Student: The target is a glutaredoxin domain-containing protein from Gammaproteobacteria.

Target sequence: MSIIRFILGRIILILNQLTLPKPVARTAEQQIQINQLTQQLSLYEMLACPYCVKVRREFFRLGLNITTVDVKKNPAEMDRLVQHGGKFQVPCLKIVAQDDTIWLYESEQIIQHVHALLET

Starting minibinder: SVEEEDAIDERLEEILKIILPITKEMKRRVRRILEELGKLPPPGAYDFADEDNDLIFIYQFLDWLKFLPKDLIEQARRRIAERAIRAALQ

The predicted pose of the binder on its target:
Amino acid sequence: MSIIRFILGRIILILNQLTLPKPVARTAEQQIQINQLTQQLSLYEMLACPYCVKVRREFFRLGLNITTVDVKKNPAEMDRLVQHGGKFQVPCLKIVAQDDTIWLYESEQIIQHVHALLET
Amino acid sequence: SVEEEDAIDERLEEILKIILPITKEMKRRVRRILEELGKLPPPGAYDFADEDNDLIFIYQFLDWLKFLPKDLIEQARRRIAERAIRAALQ
């Protein structure tokens, strides 16, 4: 990792922490139902990736408890993402359905997906 | 007071709106260089197969610096709206 990437990545993480939005308020029962809606989701990511941070911020604002998978720390999961999703890219949302698994790339599409999920 | 909090958030929006064009222009300049090099990354994604180009990461960092002021403006607007609703319910 270059010195420039390390420094800029640290700046992203610090600015993110200092500027986190207030999450939506829910009762404990409402939160359990939200958690059930999102339990089939996993976010494949890298910690200091700017677009991964954008997705994590929106998940935080919406109060979503979605599993994250750091592909730099999990080589087997990096291979799974590339083999099944087909791209060397993060963020990617893994969506496990009854008989199918969807690998949804790009931060804006991931955010639109979870917005649509909460509208149902 | 609600009026004092609204004034702070409105001032924050004003400052961020001054910053936003600066970040957009910086991003545009780096974008043009990447386009000339044929290395413009896909939108909203980090391609970890091409980790050798620091300029791509700088471009994506500038995209972050464009995103953050917009998000902070939206947060300020939400706080103003929430205070107005809360005041109306009392």

Tutor: Every verdict on binding here comes from assessing the interface in a predicted structure, so structures and outcomes alike are computed, not measured.

Student: The first trial edits the binder with L68D, taking the starting design as the reference. How does it fare?

Tutor: Predicted binding is much weaker. L68, in the binder's second helix, rests against target L15, whereas aspartate finds no lasting partner. A short, charged side chain is probably a poor substitute beside that hydrophobic residue.

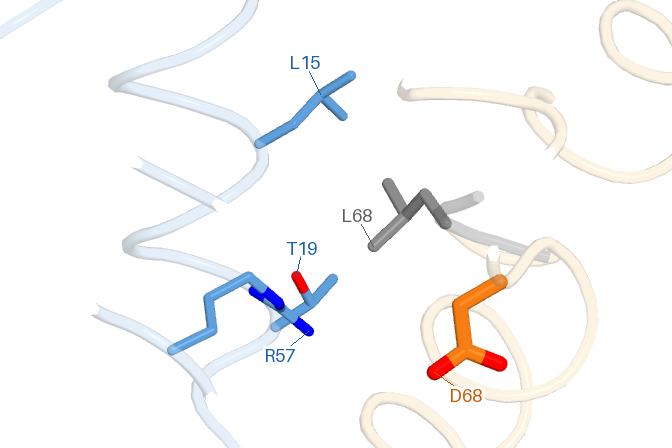
L68D near target L15, T19 and R57, with the old side chain in gray, the new one in orange and target residues in blue. Throughout, dashed lines are the polar contacts of just the one model drawn; the discussion ignores those that don't recur across predictions.

Student: What about F61W, in the same helix?

Tutor: It is disfavored by the calculation. Tryptophan keeps the phenylalanine's contacts with target L8, I11 and I12, and adds a hydrogen bond to the L8 backbone. However, binder A45, D63 and F67 lose contacts, so the larger ring may disturb the fit elsewhere.

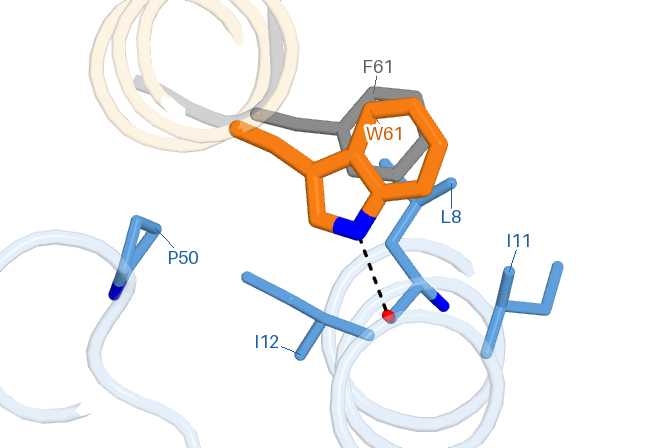
F61W beside target L8, I11, I12 and P50.

Student: And if position 68 takes alanine, L68A?

Tutor: That makes a far poorer predicted binder. Like aspartate, alanine loses the contact with target L15. Since it is uncharged, charge alone cannot explain both results; the position seems to need a nonpolar side chain long enough to reach the target.

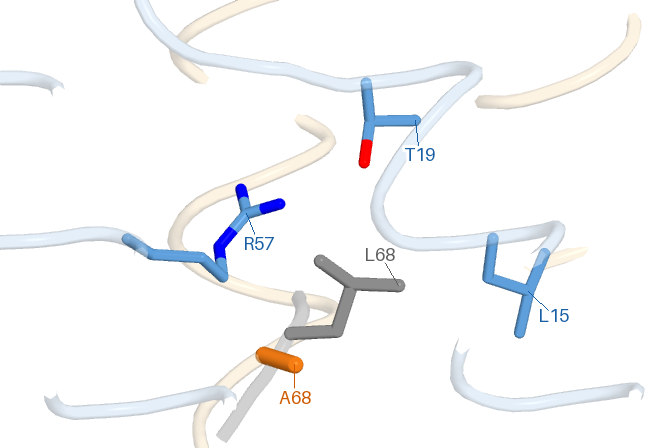
L68A with target L15, T19 and R57.

Student: What does R78Q do?

Tutor: It weakens predicted binding. R78, farther along the second helix, lies against target R61, placing like charges close together. Glutamine removes that repulsion but also the contact. The long arginine side chain may contribute more than its charge costs, though that is only an inference.

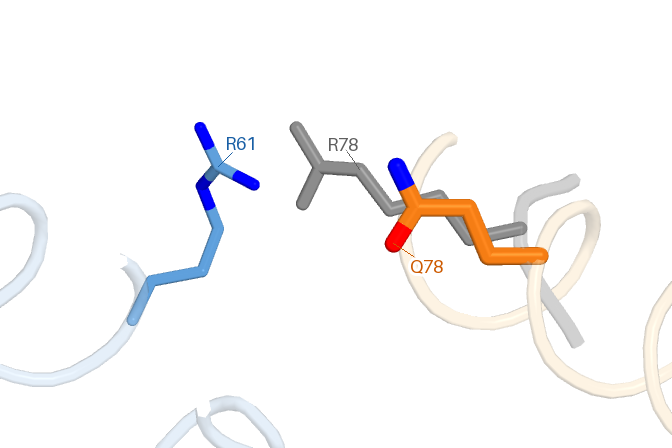
R78Q and target R61.

Student: How does N53E turn out, in the loop before that helix?

Tutor: The calculation disfavors it. Both asparagine and glutamate hydrogen-bond to target R5 through their backbone, and the new negative charge gains no salt bridge. Binder W64 trades target R57 for L15 and P50, but that shift also accompanies unrelated edits, so the contacts offer no clear explanation.

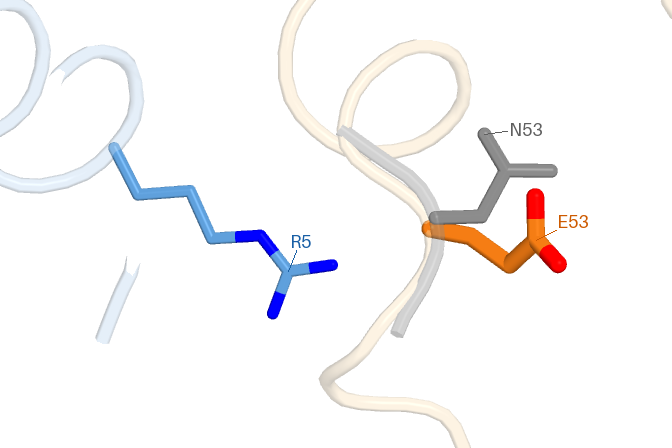
N53E next to target R5.

Student: Back at position 61, what happens with F61L?

Tutor: Predicted binding becomes much weaker. Leucine still touches target L8 and I12 but misses I11, while binder I58 and L68 lose their hold on target I4 and L15. Taken with the tryptophan result, this suggests that phenylalanine has the size and shape this hydrophobic patch suits.

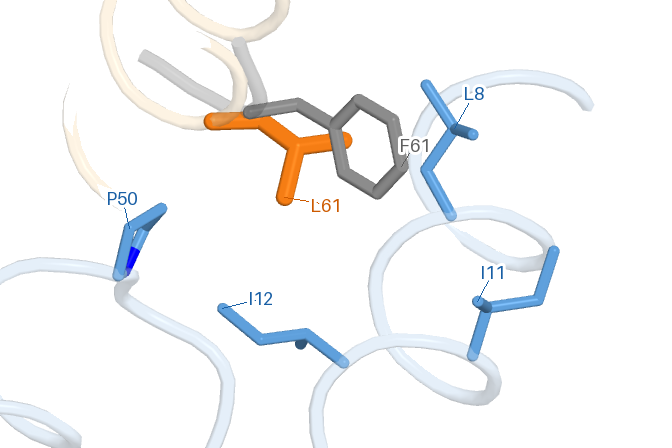
F61L among target L8, I11, I12 and P50.

Student: What comes of D54M?

Tutor: The calculation strongly disfavors it. D54, early in the second helix, forms a salt bridge with target R5 and a hydrogen bond with S2. Methionine gives up both and simply leans against target I4 and R5. Nonpolar contact apparently cannot make up for the lost polar interactions.

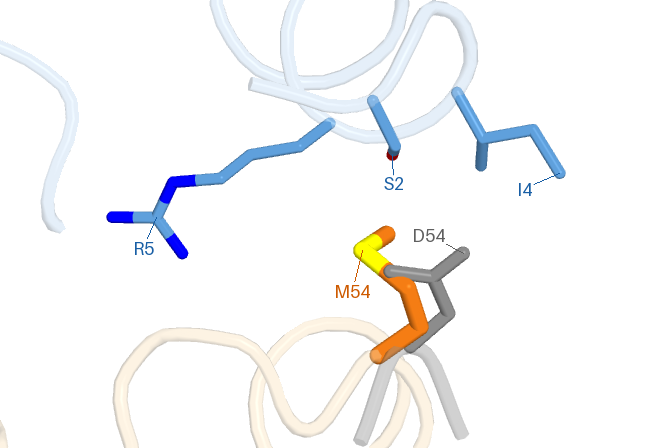
D54M with target S2, I4 and R5.

Student: And W64M, in the middle of that helix?

Tutor: It yields a much poorer predicted binder. The tryptophan spans target I12, N16, V53 and R57. Methionine keeps I12 and V53 and picks up P50, but loses N16 and R57. A thin, flexible chain probably cannot fill the space as a broad, rigid ring does.

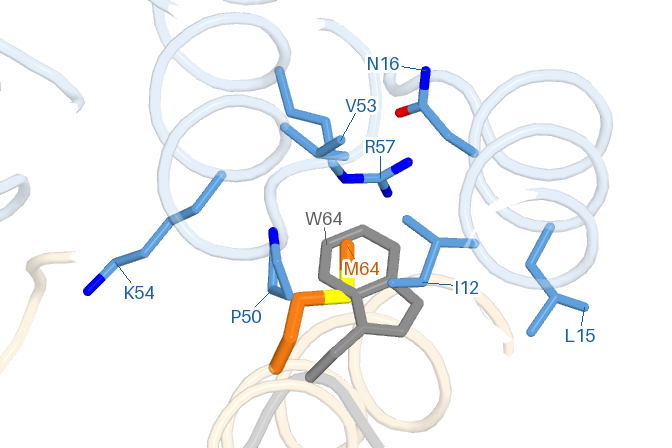
W64M surrounded by target I12, L15, N16, P50, V53, K54 and R57.

Student: How does an aromatic residue do at position 54, with D54Y?

Tutor: Predicted binding is far weaker, and the binder cannot be placed on the target with confidence, so I cannot describe new contacts. Like methionine, tyrosine lacks the negative charge that pairs with target R5, which is a plausible cause.

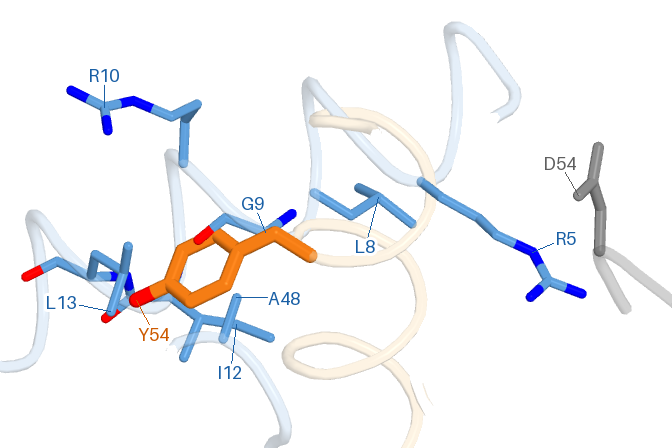
D54Y, with the variant overlaid on the earlier design's pose, near target R5, L8, G9, I12 and A48.

Student: What is the result of A45V, in the binder's loop?

Tutor: This edit is favored by the calculation. Alanine touches only target Q89, while valine keeps that contact and also reaches E106. Its branched side chain probably covers a little more surface beside these target loops. The design with A45V becomes the reference.

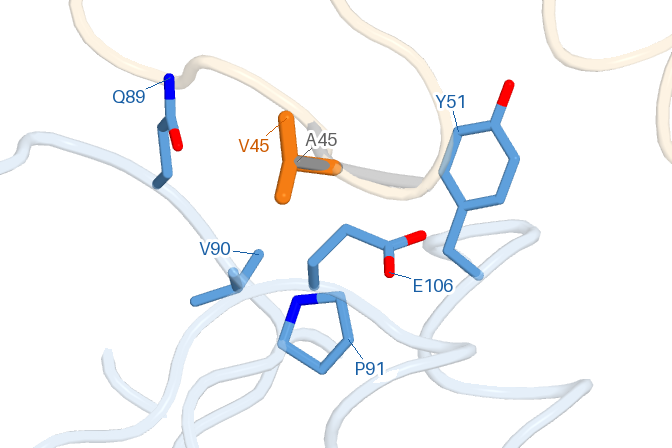
A45V with target Y51, Q89, V90, P91 and E106.

Student: On that reference, what does R78G do?

Tutor: It gives a poorer predicted binder. Glycine, like glutamine earlier, makes no lasting contact with target R61, and binder F67 also loses target R57. Both substitutions give up the arginine's reach, and glycine may additionally loosen the helix.

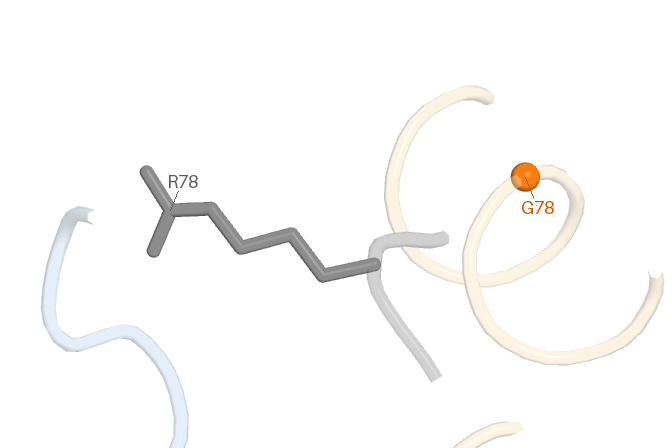
R78G, with the old binder overlaid on the new pose and no target residue near enough to draw.

Student: What about D63M?

Tutor: Predicted binding is weaker. D63, in the second helix, both lies against target Y51 and hydrogen-bonds to it. Methionine only grazes that tyrosine. A carboxylate is a good acceptor for a tyrosine hydroxyl, so the missing bond is the likely cost.

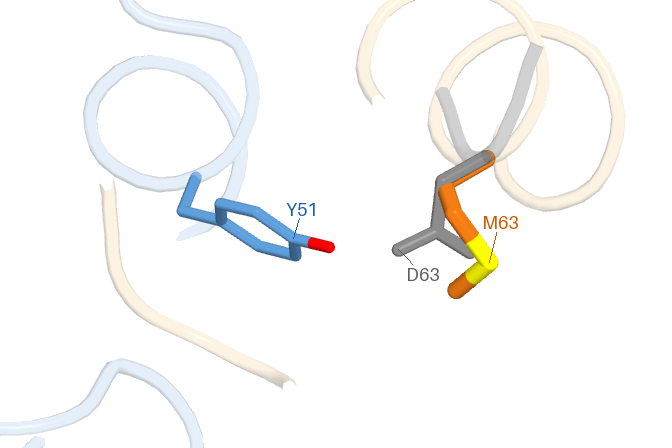
D63M beside target Y51.

Student: How does D54M fare now that the reference carries V45?

Tutor: It is again strongly disfavored by the calculation. This time the placement of the binder is too uncertain to read contacts from. The outcome agrees with the earlier trials at this position, all of which remove the salt bridge to target R5.

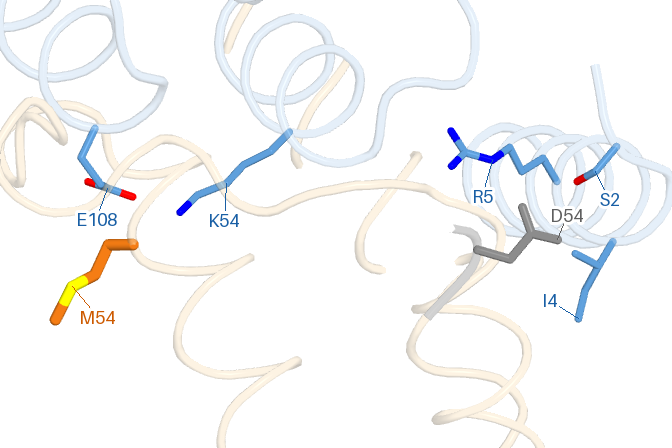
D54M, with the variant overlaid on the earlier design's pose, near target S2, I4, R5, K54 and E108.

Student: And a small polar residue at position 63, D63S?

Tutor: The result is a poorer predicted binder. Serine can form hydrogen bonds, yet here it hardly meets target Y51. Polarity alone seems insufficient, perhaps because serine lacks the aspartate's reach and charge.

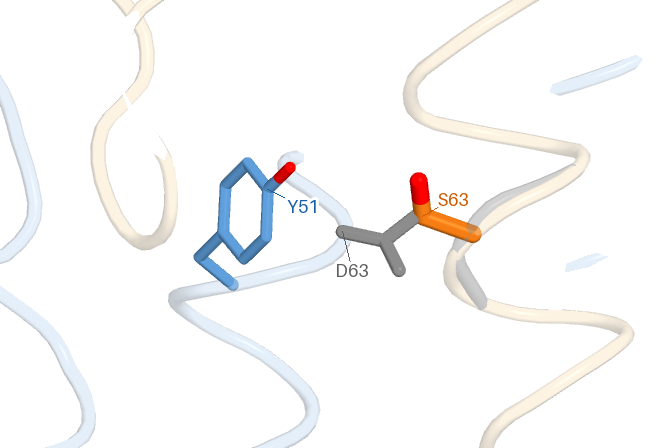
D63S and target Y51.

Student: What does D63L give?

Tutor: Much weaker predicted binding. Leucine makes only glancing contact with target Y51, and binder F67 loses target R57. Although leucine is close to aspartate in shape, its side chain cannot accept a hydrogen bond. All the replacements here lose that bond, which points to its importance.

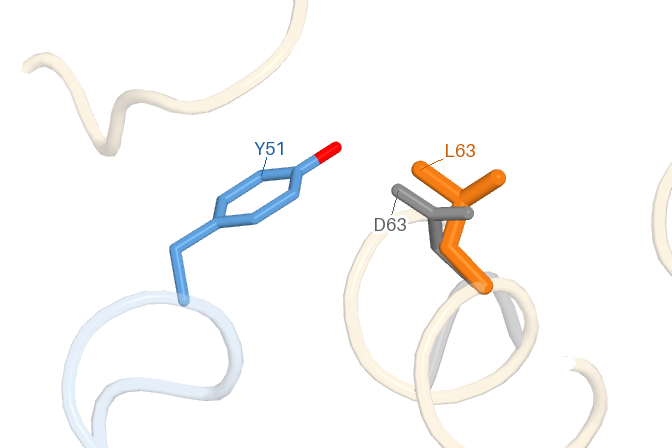
D63L next to target Y51.

Student: How does P69I turn out?

Tutor: Predicted binding is stronger. Neither proline nor isoleucine makes lasting contact with the target, so the contacts do not explain it. Position 69 lies in the second helix, and proline lacks the backbone NH used in helical hydrogen bonds, so replacing it may steady neighboring binder residues such as L68. The reference now carries A45V+P69I.

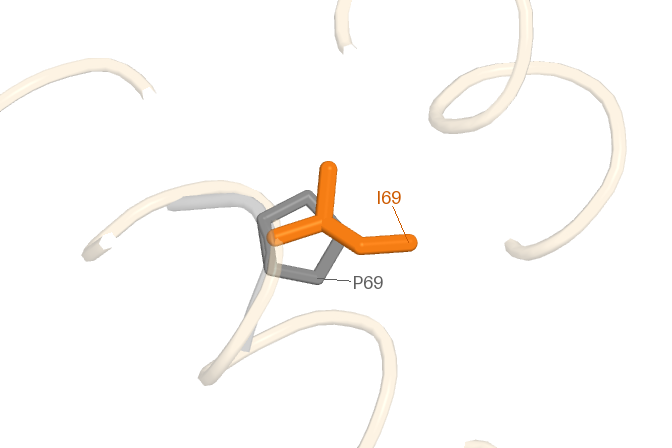
P69I, with no target residue within drawing distance.

Student: What happens with F48L, in the loop?

Tutor: Predicted binding is essentially unchanged. Leucine loses the ring's contacts with target M46, M78, L81 and V82, but gains V71 and keeps F88, Q89 and V90. The backbone hydrogen bond to target F88 also survives. Those retained interactions may be what matters most. The reference keeps F48.

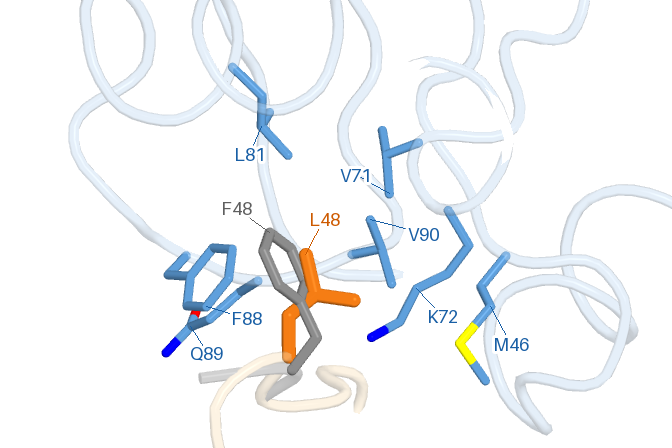
F48L among target M46, V71, K72, L81, F88, Q89 and V90.

Student: And its neighbor, A49M?

Tutor: The calculation neither favors nor disfavors it. Alanine and methionine both rest against target F88, and the longer chain finds no additional partner. Extra bulk seems to be tolerated without being useful, and A49 stays.

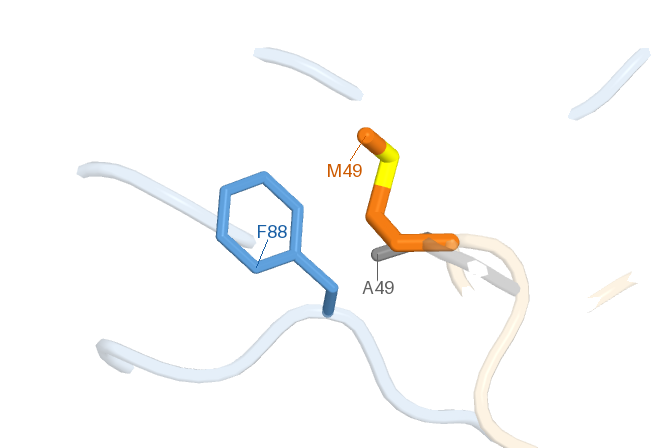
A49M against target F88.

Student: What does F57L do in the second helix?

Tutor: It makes a comparable predicted binder. In the reference, F57 touches target R5, L8 and P50, whereas leucine keeps only R5. The binder's loop contacts also shift: D47 gains a hydrogen bond to target Q89, F48 swaps target L81 and V82 for V71 and K72, and A49 loses target F88. Gains and losses may roughly cancel, and the edit is not carried forward.

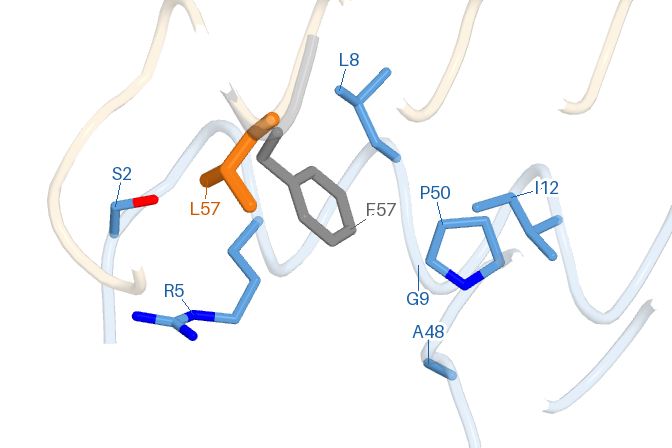
F57L with target S2, R5, L8, G9, I12, A48 and P50.

Student: Which design is best overall?

Tutor: The one carrying A45V+P69I. It is a far better predicted binder than the starting design, and its interface is modelled with confidence.

Final sequence: SVEEEDAIDERLEEILKIILPITKEMKRRVRRILEELGKLPPPGVYDFADEDNDLIFIYQFLDWLKFLIKDLIEQARRRIAERAIRAALQ

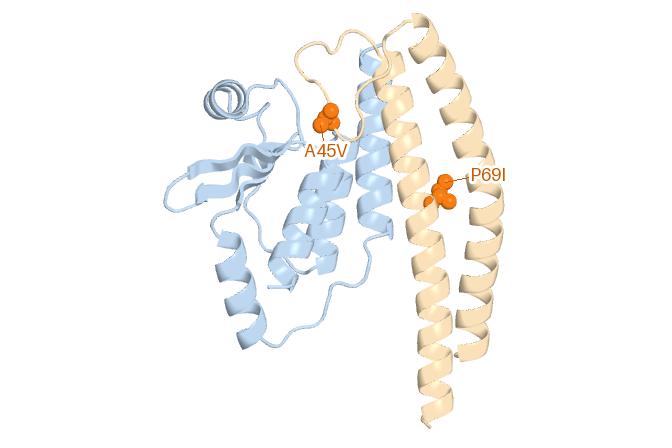
The final complex, with the target in pale blue, the binder in pale orange and the side chains changed by A45V+P69I as orange spheres.

Student: So what does this target want from a binder?

Tutor: The predictions favor a helix with well-fitted hydrophobic side chains. That means phenylalanine at binder position 61 against target L8, I11 and I12, tryptophan at 64 between target I12, L15, N16, P50 and V53, and leucine at 68 against target L15. They also favor aspartate at 54, pairing with target R5, and at 63, hydrogen-bonding to target Y51.

Alongside the helix, binder G44, Y46 and F48 make backbone hydrogen bonds to target S107, V90 and F88, respectively, although no trial tests those bonds directly. In that loop, valine is preferred to alanine at 45, where it reaches target Q89 and E106. Binder positions 48 and 57 accept leucine, and 49 accepts methionine, with no predicted gain.

The calculation argues against shrinking the side chains at 61, 64 or 68, enlarging 61 to tryptophan, replacing either key aspartate, or keeping proline at 69. It also prefers N53 and R78 to the substitutes tried, for less clear reasons, since R78 has no lasting target contact in the final model.